Single mutations in a minibinder designed against a Pseudomonas zinc-finger protein

The target was a transcription factor zinc-finger domain-containing protein from Pseudomonas, and the sequence used may represent one domain of it.

Target sequence: MACLICGATAIELLSAGHFVEMDCPECGYYGIPKELVDEISIREQKLHVERTRAYLAMRAENKQSPWITPVDINIHQLFVITPV

The site combined exposed aromatic and aliphatic side chains with several acidic ones. The binder was a helical miniprotein of 69 residues.

Starting binder sequence: DARLMERFAYAYIAALSPRRRRSIERDARRNGFGRYVPHLRELYRRYRAGDYFGANELVPEIRRLVAAQ

Predicted complex (target, then binder):
């Protein structure tokens, strides 16, 4: 499966609770709600590679779950801003 | 346990439809978290209102409550 952040080949891990968990060689381990994956695809959104990696590194440094969430996307501006 | 409830919370606000949110509520009940369904609904209201910091404050509160049970 392709990494949702950078597109590199990644391993989808077994997960429960309506999450997808990924182990990406470039971005590391992370989780993301299944519905958010669908929203990204439907709305043709893209996660900003370096901002998302920095966000995940910050989560790990603070001993927090490495999860990409709708709240944190808005707080940390993890979507690439696409000109209209 | 508490981490699973946190996953339900973030999945809940990511859900694209009321049907999907009801499915998440059902799964939370199956895992013994039924009394926190009102917390999921409040989290969703805060998120929809654009109160992202308020939504993020509620998640640790849910985690704390679950860990204390």
């Amino acid at each position: 499966m392709a990494c949702l952040i950078c597109g590199a080949t990644a391993i989808e891990l077994l997960s429960a609770g309506h999450f997808v968990e990924m182990d990406c060689p470039e971005c590391g381990y992370y989780g993301i709600p299944k519905e958010l994956v669908d929203e990204i695809s439907i709305r043709e959104q893209k996660l900003h590679v370096e901002r998302t990696r920095a966000y995940l590194a910050m989560r790990a440094e603070n001993k927090q779950s490495p999860w990409i969430t709708p709240v944190d996307i808005n707080i940390h501006q993890l979507f690439v801003i696409t000109p209209v | 346990d508490a981490r699973l409830m946190e996953r339900f919370a973030y999945a809940y606000i990511a859900a694209l439809s009321p049907r999907r949110r009801r499915s998440i509520e059902r799964d939370a009940r199956r895992n013994g978290f039924g009394r926190y369904v009102p917390h999921l609904r409040e989290l969703y209201r805060r998120y929809r209102a654009g109160d992202y910091f308020g939504a993020n404050e509620l998640v640790p509160e849910i985690r704390r409550l679950v860990a204390a049970q």

All structures and binding outcomes described here came from computation, and none from experiment.

In the starting model, the binder's first helix lay across target His18, Phe19 and Trp67 and reached Pro33 and Pro70. The following loop and second helix met target Glu35, Glu39 and His18, while the third and fourth helices covered the target stretch from Pro70 to Ile75. Each mutant carried one mutation and was compared with the baseline, the best design up to that point.

The first mutation changed binder phenylalanine 8 to tyrosine in the first helix, where the ring had rested against target His18. Predicted affinity fell, and the mutant could not be placed reliably on the target. Tyrosine adds only a hydroxyl, so the position may have had little room or no partner for a polar group at the ring tip.

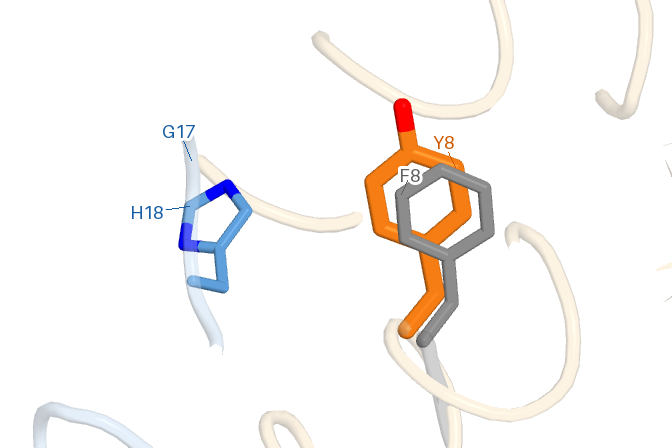
Phenylalanine 8 to tyrosine, with the old side chain in gray, the new one in orange, and target Gly17 and His18 in blue. Here and below, any dashes link polar atoms that lie close in one sampled model; the text goes by what most predictions agree on, which may be fewer bonds.

In the fourth helix, alanine 55 to valine enlarged a side chain that had only grazed target Val71. The calculation favored this mutant, which became the baseline. Val55 packed against Val71, and binder Tyr52 gained contact with the same residue while binder Asn56 lost it. The added methyl groups probably filled a gap beside a nonpolar part of the target.

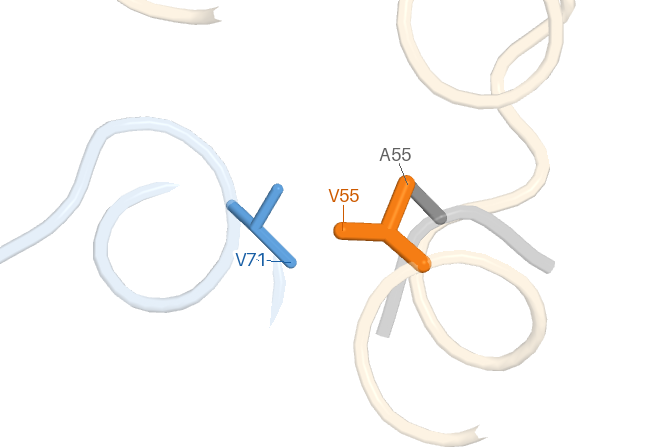
Alanine 55 to valine, shown with target Val71.

Phenylalanine 8 to histidine put a smaller, more polar ring in place of the one lying on target His18. The mutation was predicted to impair binding. His8 made only marginal contact with target Gly17 and His18, and binder Phe53 lost its packing on target Ile75. Together with the tyrosine result, this suggested a preference for a wholly nonpolar ring at position 8.

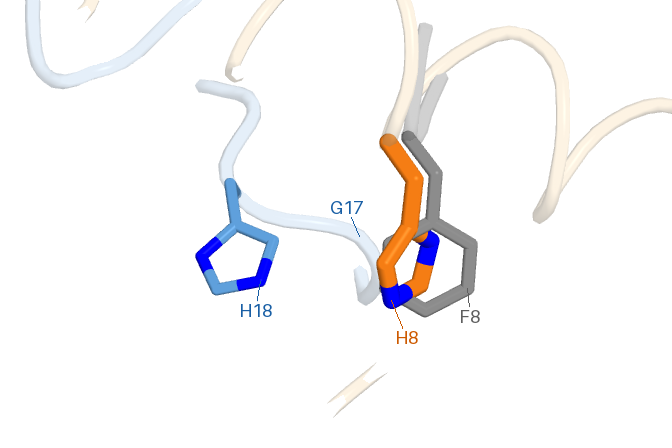
Phenylalanine 8 to histidine, shown with target Gly17 and His18.

Tyrosine 52 to glutamine replaced a fourth-helix ring that had covered target Val71, Asn74 and Ile75. The mutant was disfavored by the calculation, and its bound position was uncertain. A flexible polar chain was probably a poor substitute for the broad face of the ring.

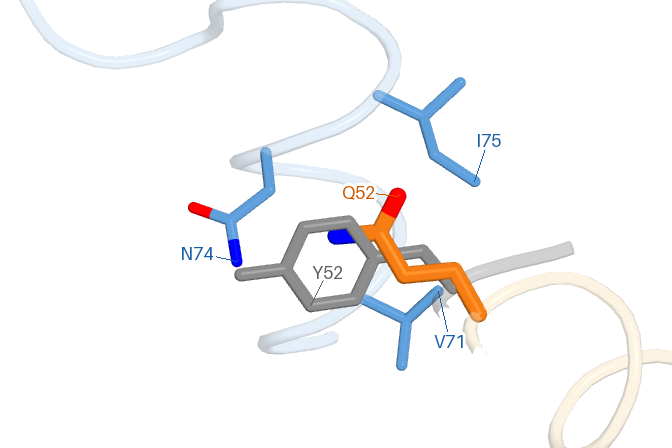
Tyrosine 52 to glutamine, shown with target Val71, Asn74 and Ile75.

A shorter amide was introduced by tyrosine 52 to asparagine, again removing the ring from target Val71, Asn74 and Ile75. Predicted affinity was essentially unchanged, and the baseline kept tyrosine. Asn52 touched the same residues and added a hydrogen bond to Asn74, which may have compensated for its smaller packing surface.

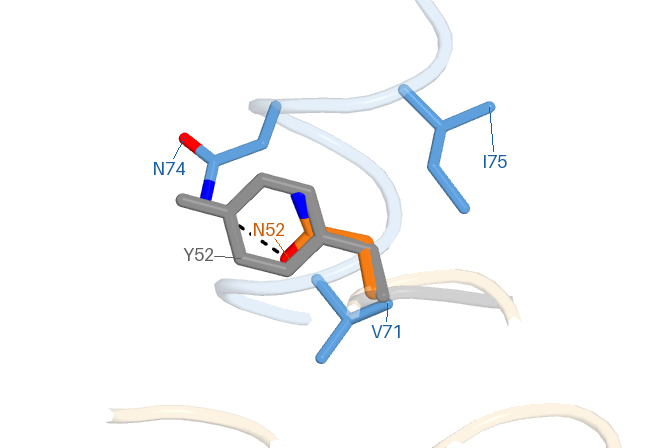
Tyrosine 52 to asparagine, shown with target Val71, Asn74 and Ile75.

At the neighboring binder position, phenylalanine 53 to methionine exchanged a ring that had leaned on target Ile75 for a flexible chain. The calculation showed no clear preference, and the mutation was not carried forward. Met53 had no consistent target contact, and the hydrogen bonds from binder Arg20 to target His18 and from binder Asn56 to target Asp72 disappeared. The contacts did not explain why these losses cost so little.

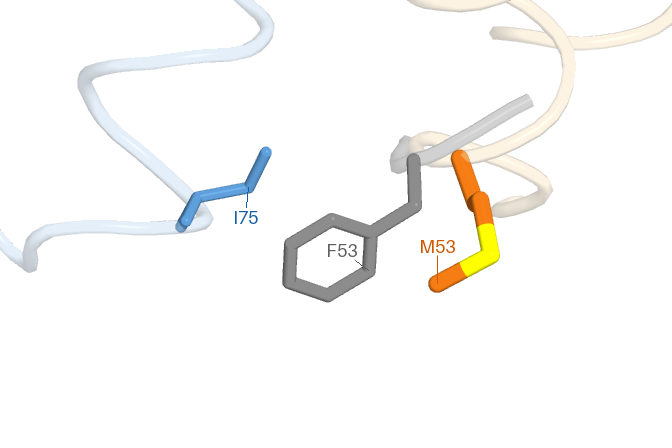
Phenylalanine 53 to methionine, shown with target Ile75.

Isoleucine 13 to tryptophan altered a first-helix residue that had sat against target Pro70 and Val71. Predicted affinity fell sharply. No dependable complex emerged, possibly because the indole was too large for the space and held the helix away from the target.

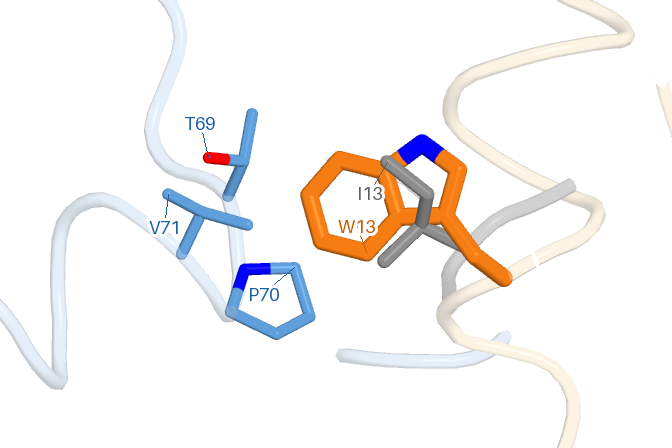
Isoleucine 13 to tryptophan, shown with target Thr69, Pro70 and Val71.

In the loop after the first helix, leucine 16 to aspartate changed a residue that lightly brushed target Glu35 and Glu39 in the baseline. This was predicted to impair binding, and the model did not settle on a bound arrangement. A carboxylate beside these glutamates would likely be repelled, and the loss of leucine's nonpolar surface may also have mattered.

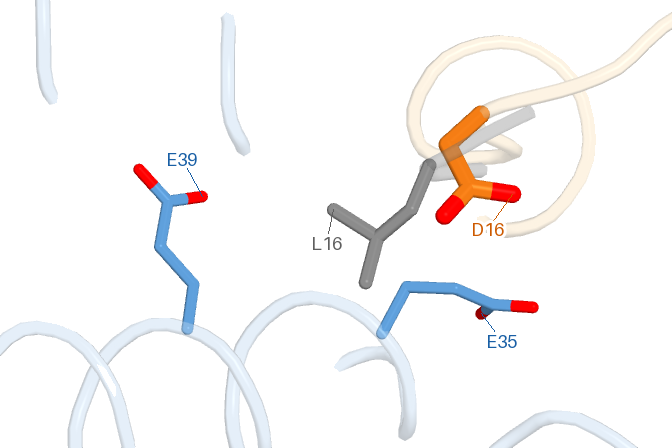
Leucine 16 to aspartate, shown with target Glu35 and Glu39.

Tyrosine 52 to methionine substituted a nonpolar chain for the ring on target Val71, Asn74 and Ile75. The calculation disfavored it. Met52 still reached the same residues, although binder Arg20 lost its hydrogen bond to target His18. That bond had also vanished in the Met53 mutant without evident penalty, so a likelier cause was that methionine offered neither tyrosine's flat ring nor asparagine's hydrogen bond.

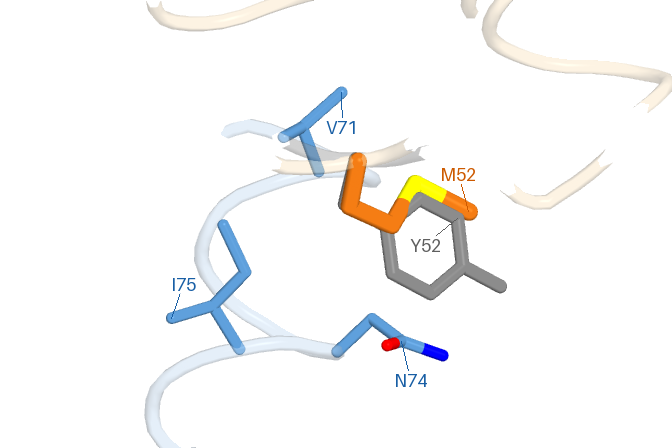
Tyrosine 52 to methionine, shown with target Val71, Asn74 and Ile75.

Arginine 7 to tryptophan replaced a first-helix residue that had lain against target Phe19 and formed a salt bridge with Glu21. Predicted affinity dropped, and the contacts of the mutant could not be assigned with confidence. Tryptophan could in principle pack against Phe19, but it has no charge to pair with Glu21, which may account for the result.

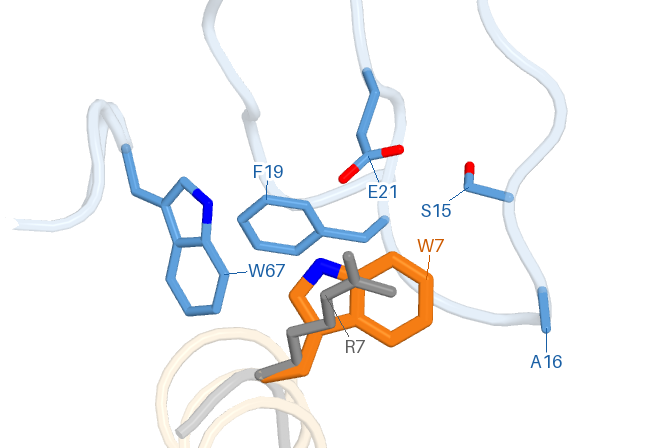
Arginine 7 to tryptophan, shown with target Ser15, Ala16, Phe19, Glu21 and Trp67.

With tyrosine 52 to threonine, a short branched residue took over the position facing target Val71, Asn74 and Ile75. The mutation was predicted to impair binding severely, and no reliable placement was found. Threonine probably covered little of this patch, and its branching close to the backbone may also have destabilized the fourth helix.

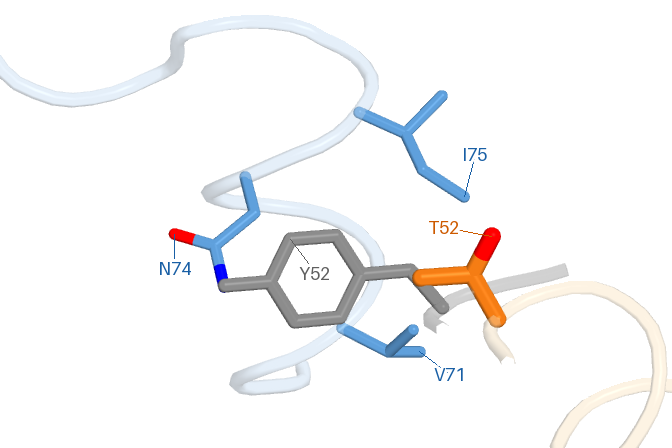
Tyrosine 52 to threonine, shown with target Val71, Asn74 and Ile75.

Alanine 14 to leucine lengthened a side chain near the end of the first helix, where a single methyl group had met target Pro33 and Pro70. This mutant was strongly disfavored by the calculation and gave no well-defined complex. The helix appeared to approach the target too closely here to accommodate leucine.

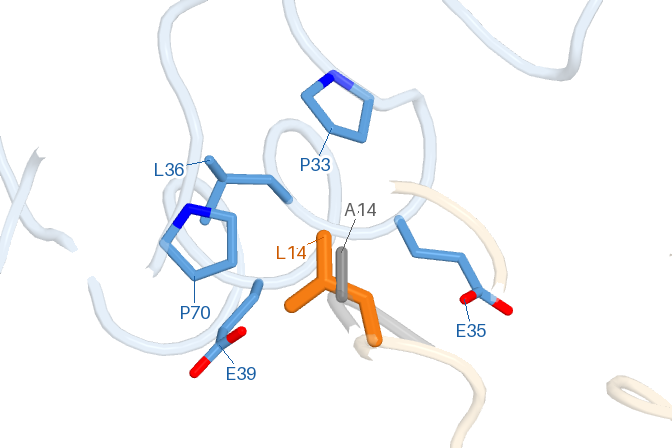
Alanine 14 to leucine, shown with target Pro33, Glu35, Leu36, Glu39 and Pro70.

Arginine 7 to proline changed the residue that had packed on target Phe19 and paired with Glu21. A large fall in predicted affinity followed, with the binder's position left unresolved. Besides removing the charge, proline lacks the backbone amide hydrogen used in helical bonding, so it probably distorted the helix that supplied much of the interface.

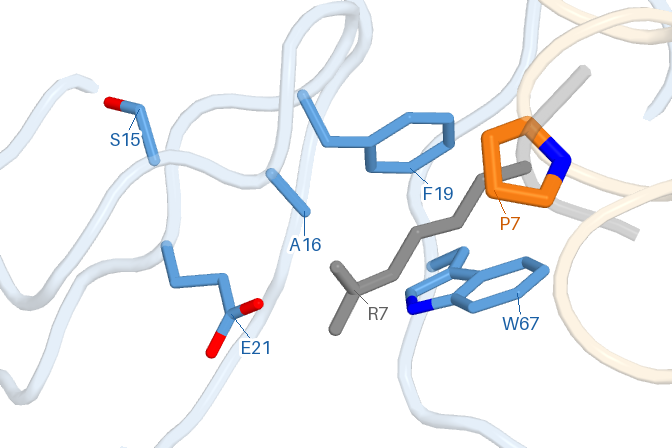
Arginine 7 to proline, shown with target Ser15, Ala16, Phe19, Glu21 and Trp67.

In the third helix, tyrosine 47 to glutamate replaced a ring that had rested on target Pro70 and Val71. The calculation disfavored the mutant by a wide margin and produced no trustworthy bound structure. Those target side chains cannot stabilize a charge, so the mutation likely exchanged useful packing for the cost of stripping water from a carboxylate.

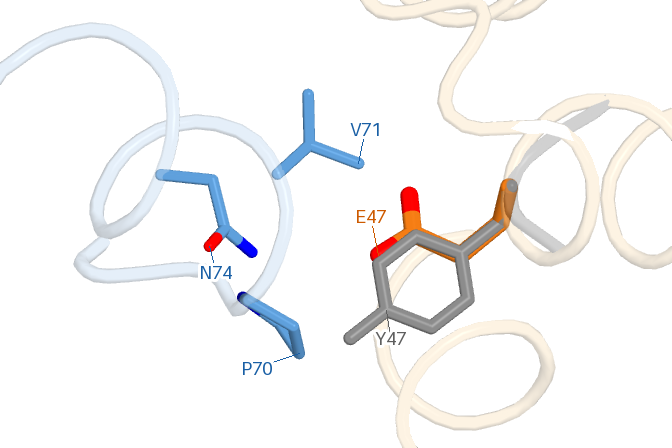
Tyrosine 47 to glutamate, with the mutant laid onto the earlier design's pose beside target Pro70, Val71 and Asn74.

Tyrosine 52 to serine placed a small hydroxyl side chain where the ring had contacted target Val71, Asn74 and Ile75. Predicted affinity declined, and the binding geometry was uncertain. Serine was presumably too short to span the patch. Among the replacements for Tyr52, only asparagine had matched it, so polarity alone was evidently insufficient.

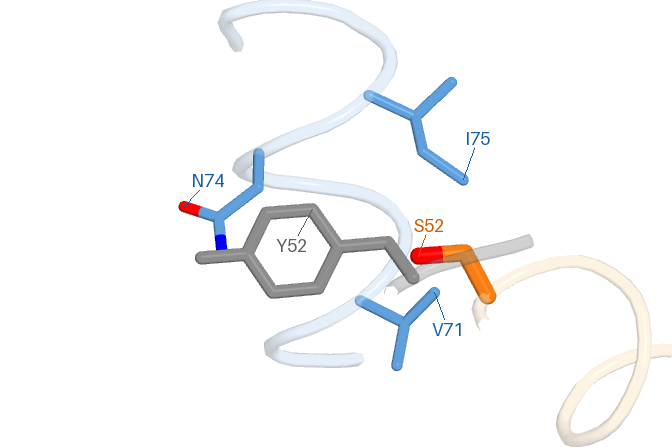
Tyrosine 52 to serine, shown with target Val71, Asn74 and Ile75.

Asparagine 56 to lysine introduced a positive charge at a fourth-helix position that had hydrogen-bonded to target Asp72. The mutation was predicted to improve binding and joined Val55 in the baseline. Lys56 formed a salt bridge with Asp72 and packed against target Val71. Elsewhere, binder Ala14 gained contact with target Glu35 and Leu36, while binder Arg20 lost its hydrogen bond to His18. The charge pair and added packing apparently outweighed any repulsion from nearby target Arg59.

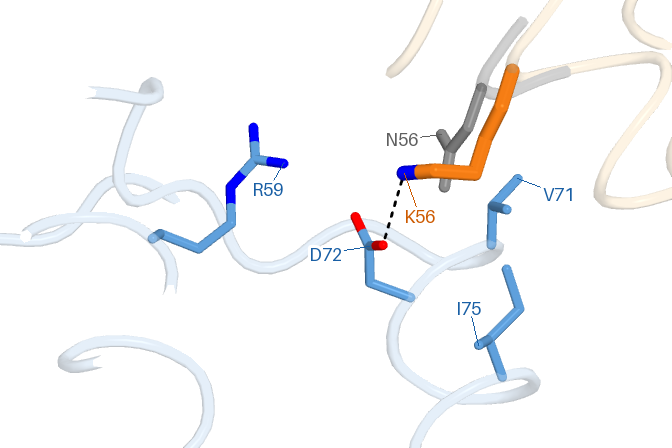
Asparagine 56 to lysine, shown with target Arg59, Val71, Asp72 and Ile75.

Arginine 20 to serine shortened a second-helix residue that had formed a salt bridge with target Glu35. Predicted affinity rose sharply, and this mutant, retaining Val55 and Lys56, became the baseline. Ser20 hydrogen-bonded to Glu35, and binder Leu16 now both packed against that glutamate and bonded to it through the backbone. Binder Glu6 also gained a hydrogen bond to target Ser65. In exchange, binder Arg7 lost a hydrogen bond to the backbone of target Ala16, and binder Ala14 lost contact with Glu35 and Leu36. The smaller side chain may have let Glu35 settle against the binder loop, where close hydrogen bonds could be worth more than a salt bridge from a flexible arginine.

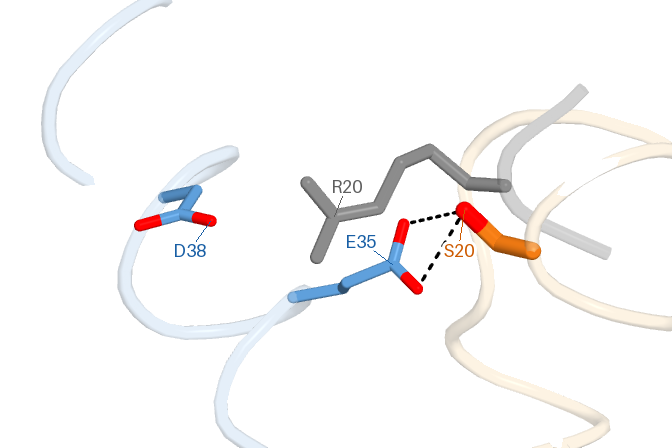
Arginine 20 to serine, shown with target Glu35 and Asp38.

Leucine 16 to lysine altered the loop residue that now packed against target Glu35 and Glu39 and made the backbone hydrogen bond to Glu35. The mutant was heavily disfavored by the calculation. Lys16 kept the backbone bond and formed a salt bridge with Glu39, but no longer packed on Glu35. Binder Tyr10 also lost contact with target Phe19, as did binder Ile13 with target Pro70. The new charge pair may therefore have come at the expense of first-helix packing. With both aspartate and lysine disfavored, leucine's nonpolar shape seemed more useful here than either charge.

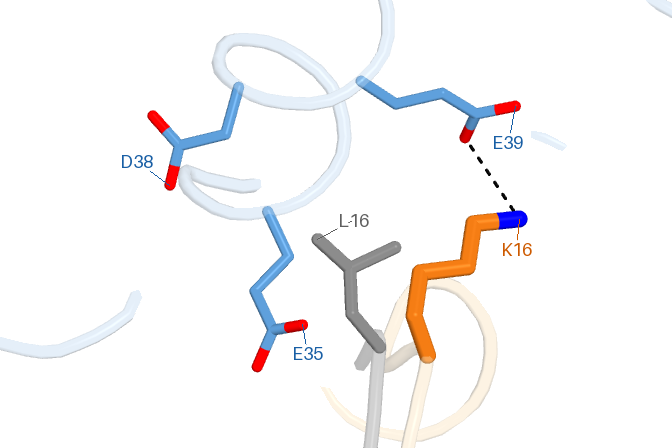
Leucine 16 to lysine, shown with target Glu35, Asp38 and Glu39.

Arginine 7 to valine replaced a side chain that, in this baseline, touched target Phe19 and Trp67 and paired with Glu21. The mutation was predicted to impair binding. Val7 retained only the Phe19 contact, although binder Arg3 now reached Trp67. Like tryptophan and proline, valine could not make the salt bridge, which supported the inference that arginine's reach and charge both mattered.

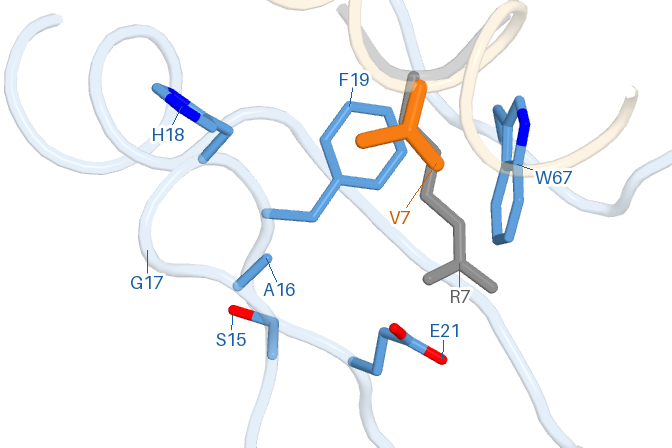
Arginine 7 to valine, shown with target residues including Phe19, Glu21 and Trp67.

The best design overall combined alanine 55 to valine, asparagine 56 to lysine and arginine 20 to serine. Its predicted affinity was far above that of the starting design, and its interface was modelled with confidence.

Final binder sequence: DARLMERFAYAYIAALSPRSRRSIERDARRNGFGRYVPHLRELYRRYRAGDYFGVKELVPEIRRLVAAQ

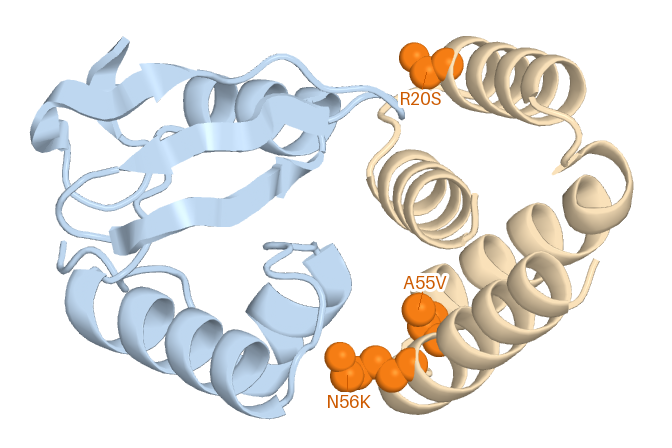
The whole final complex, with the target in pale blue, the binder in pale orange, and the side chains that differ from the start as orange spheres.

Taken together, the predictions favored a binder that covered target Pro70, Val71 and Ile75 with closely fitted, largely nonpolar side chains: isoleucine at binder position 13, alanine at 14, tyrosine at 47 and valine at 55. Position 52 was best served by tyrosine, or about equally by an asparagine bonded to target Asn74, whereas position 53 tolerated methionine. Around target His18 and Phe19, the calculation preferred phenylalanine at binder position 8 and an arginine at 7 that also reached Glu21. Binder Tyr10 lay against target Phe19, Trp67 and Thr69, but its contribution was not tested.

The target's other acidic residues differed in their preferred partners. Asp72 was suited by a lysine at binder position 56 that also packed on Val71, while Glu35 was suited by a small hydrogen-bonding serine at 20 alongside leucine at 16. The predictions argued against added bulk at positions 13 and 14, more polar rings at 8, an acid at 47, loss of the arginine at 7, and either charge at 16, even when that charge made a salt bridge.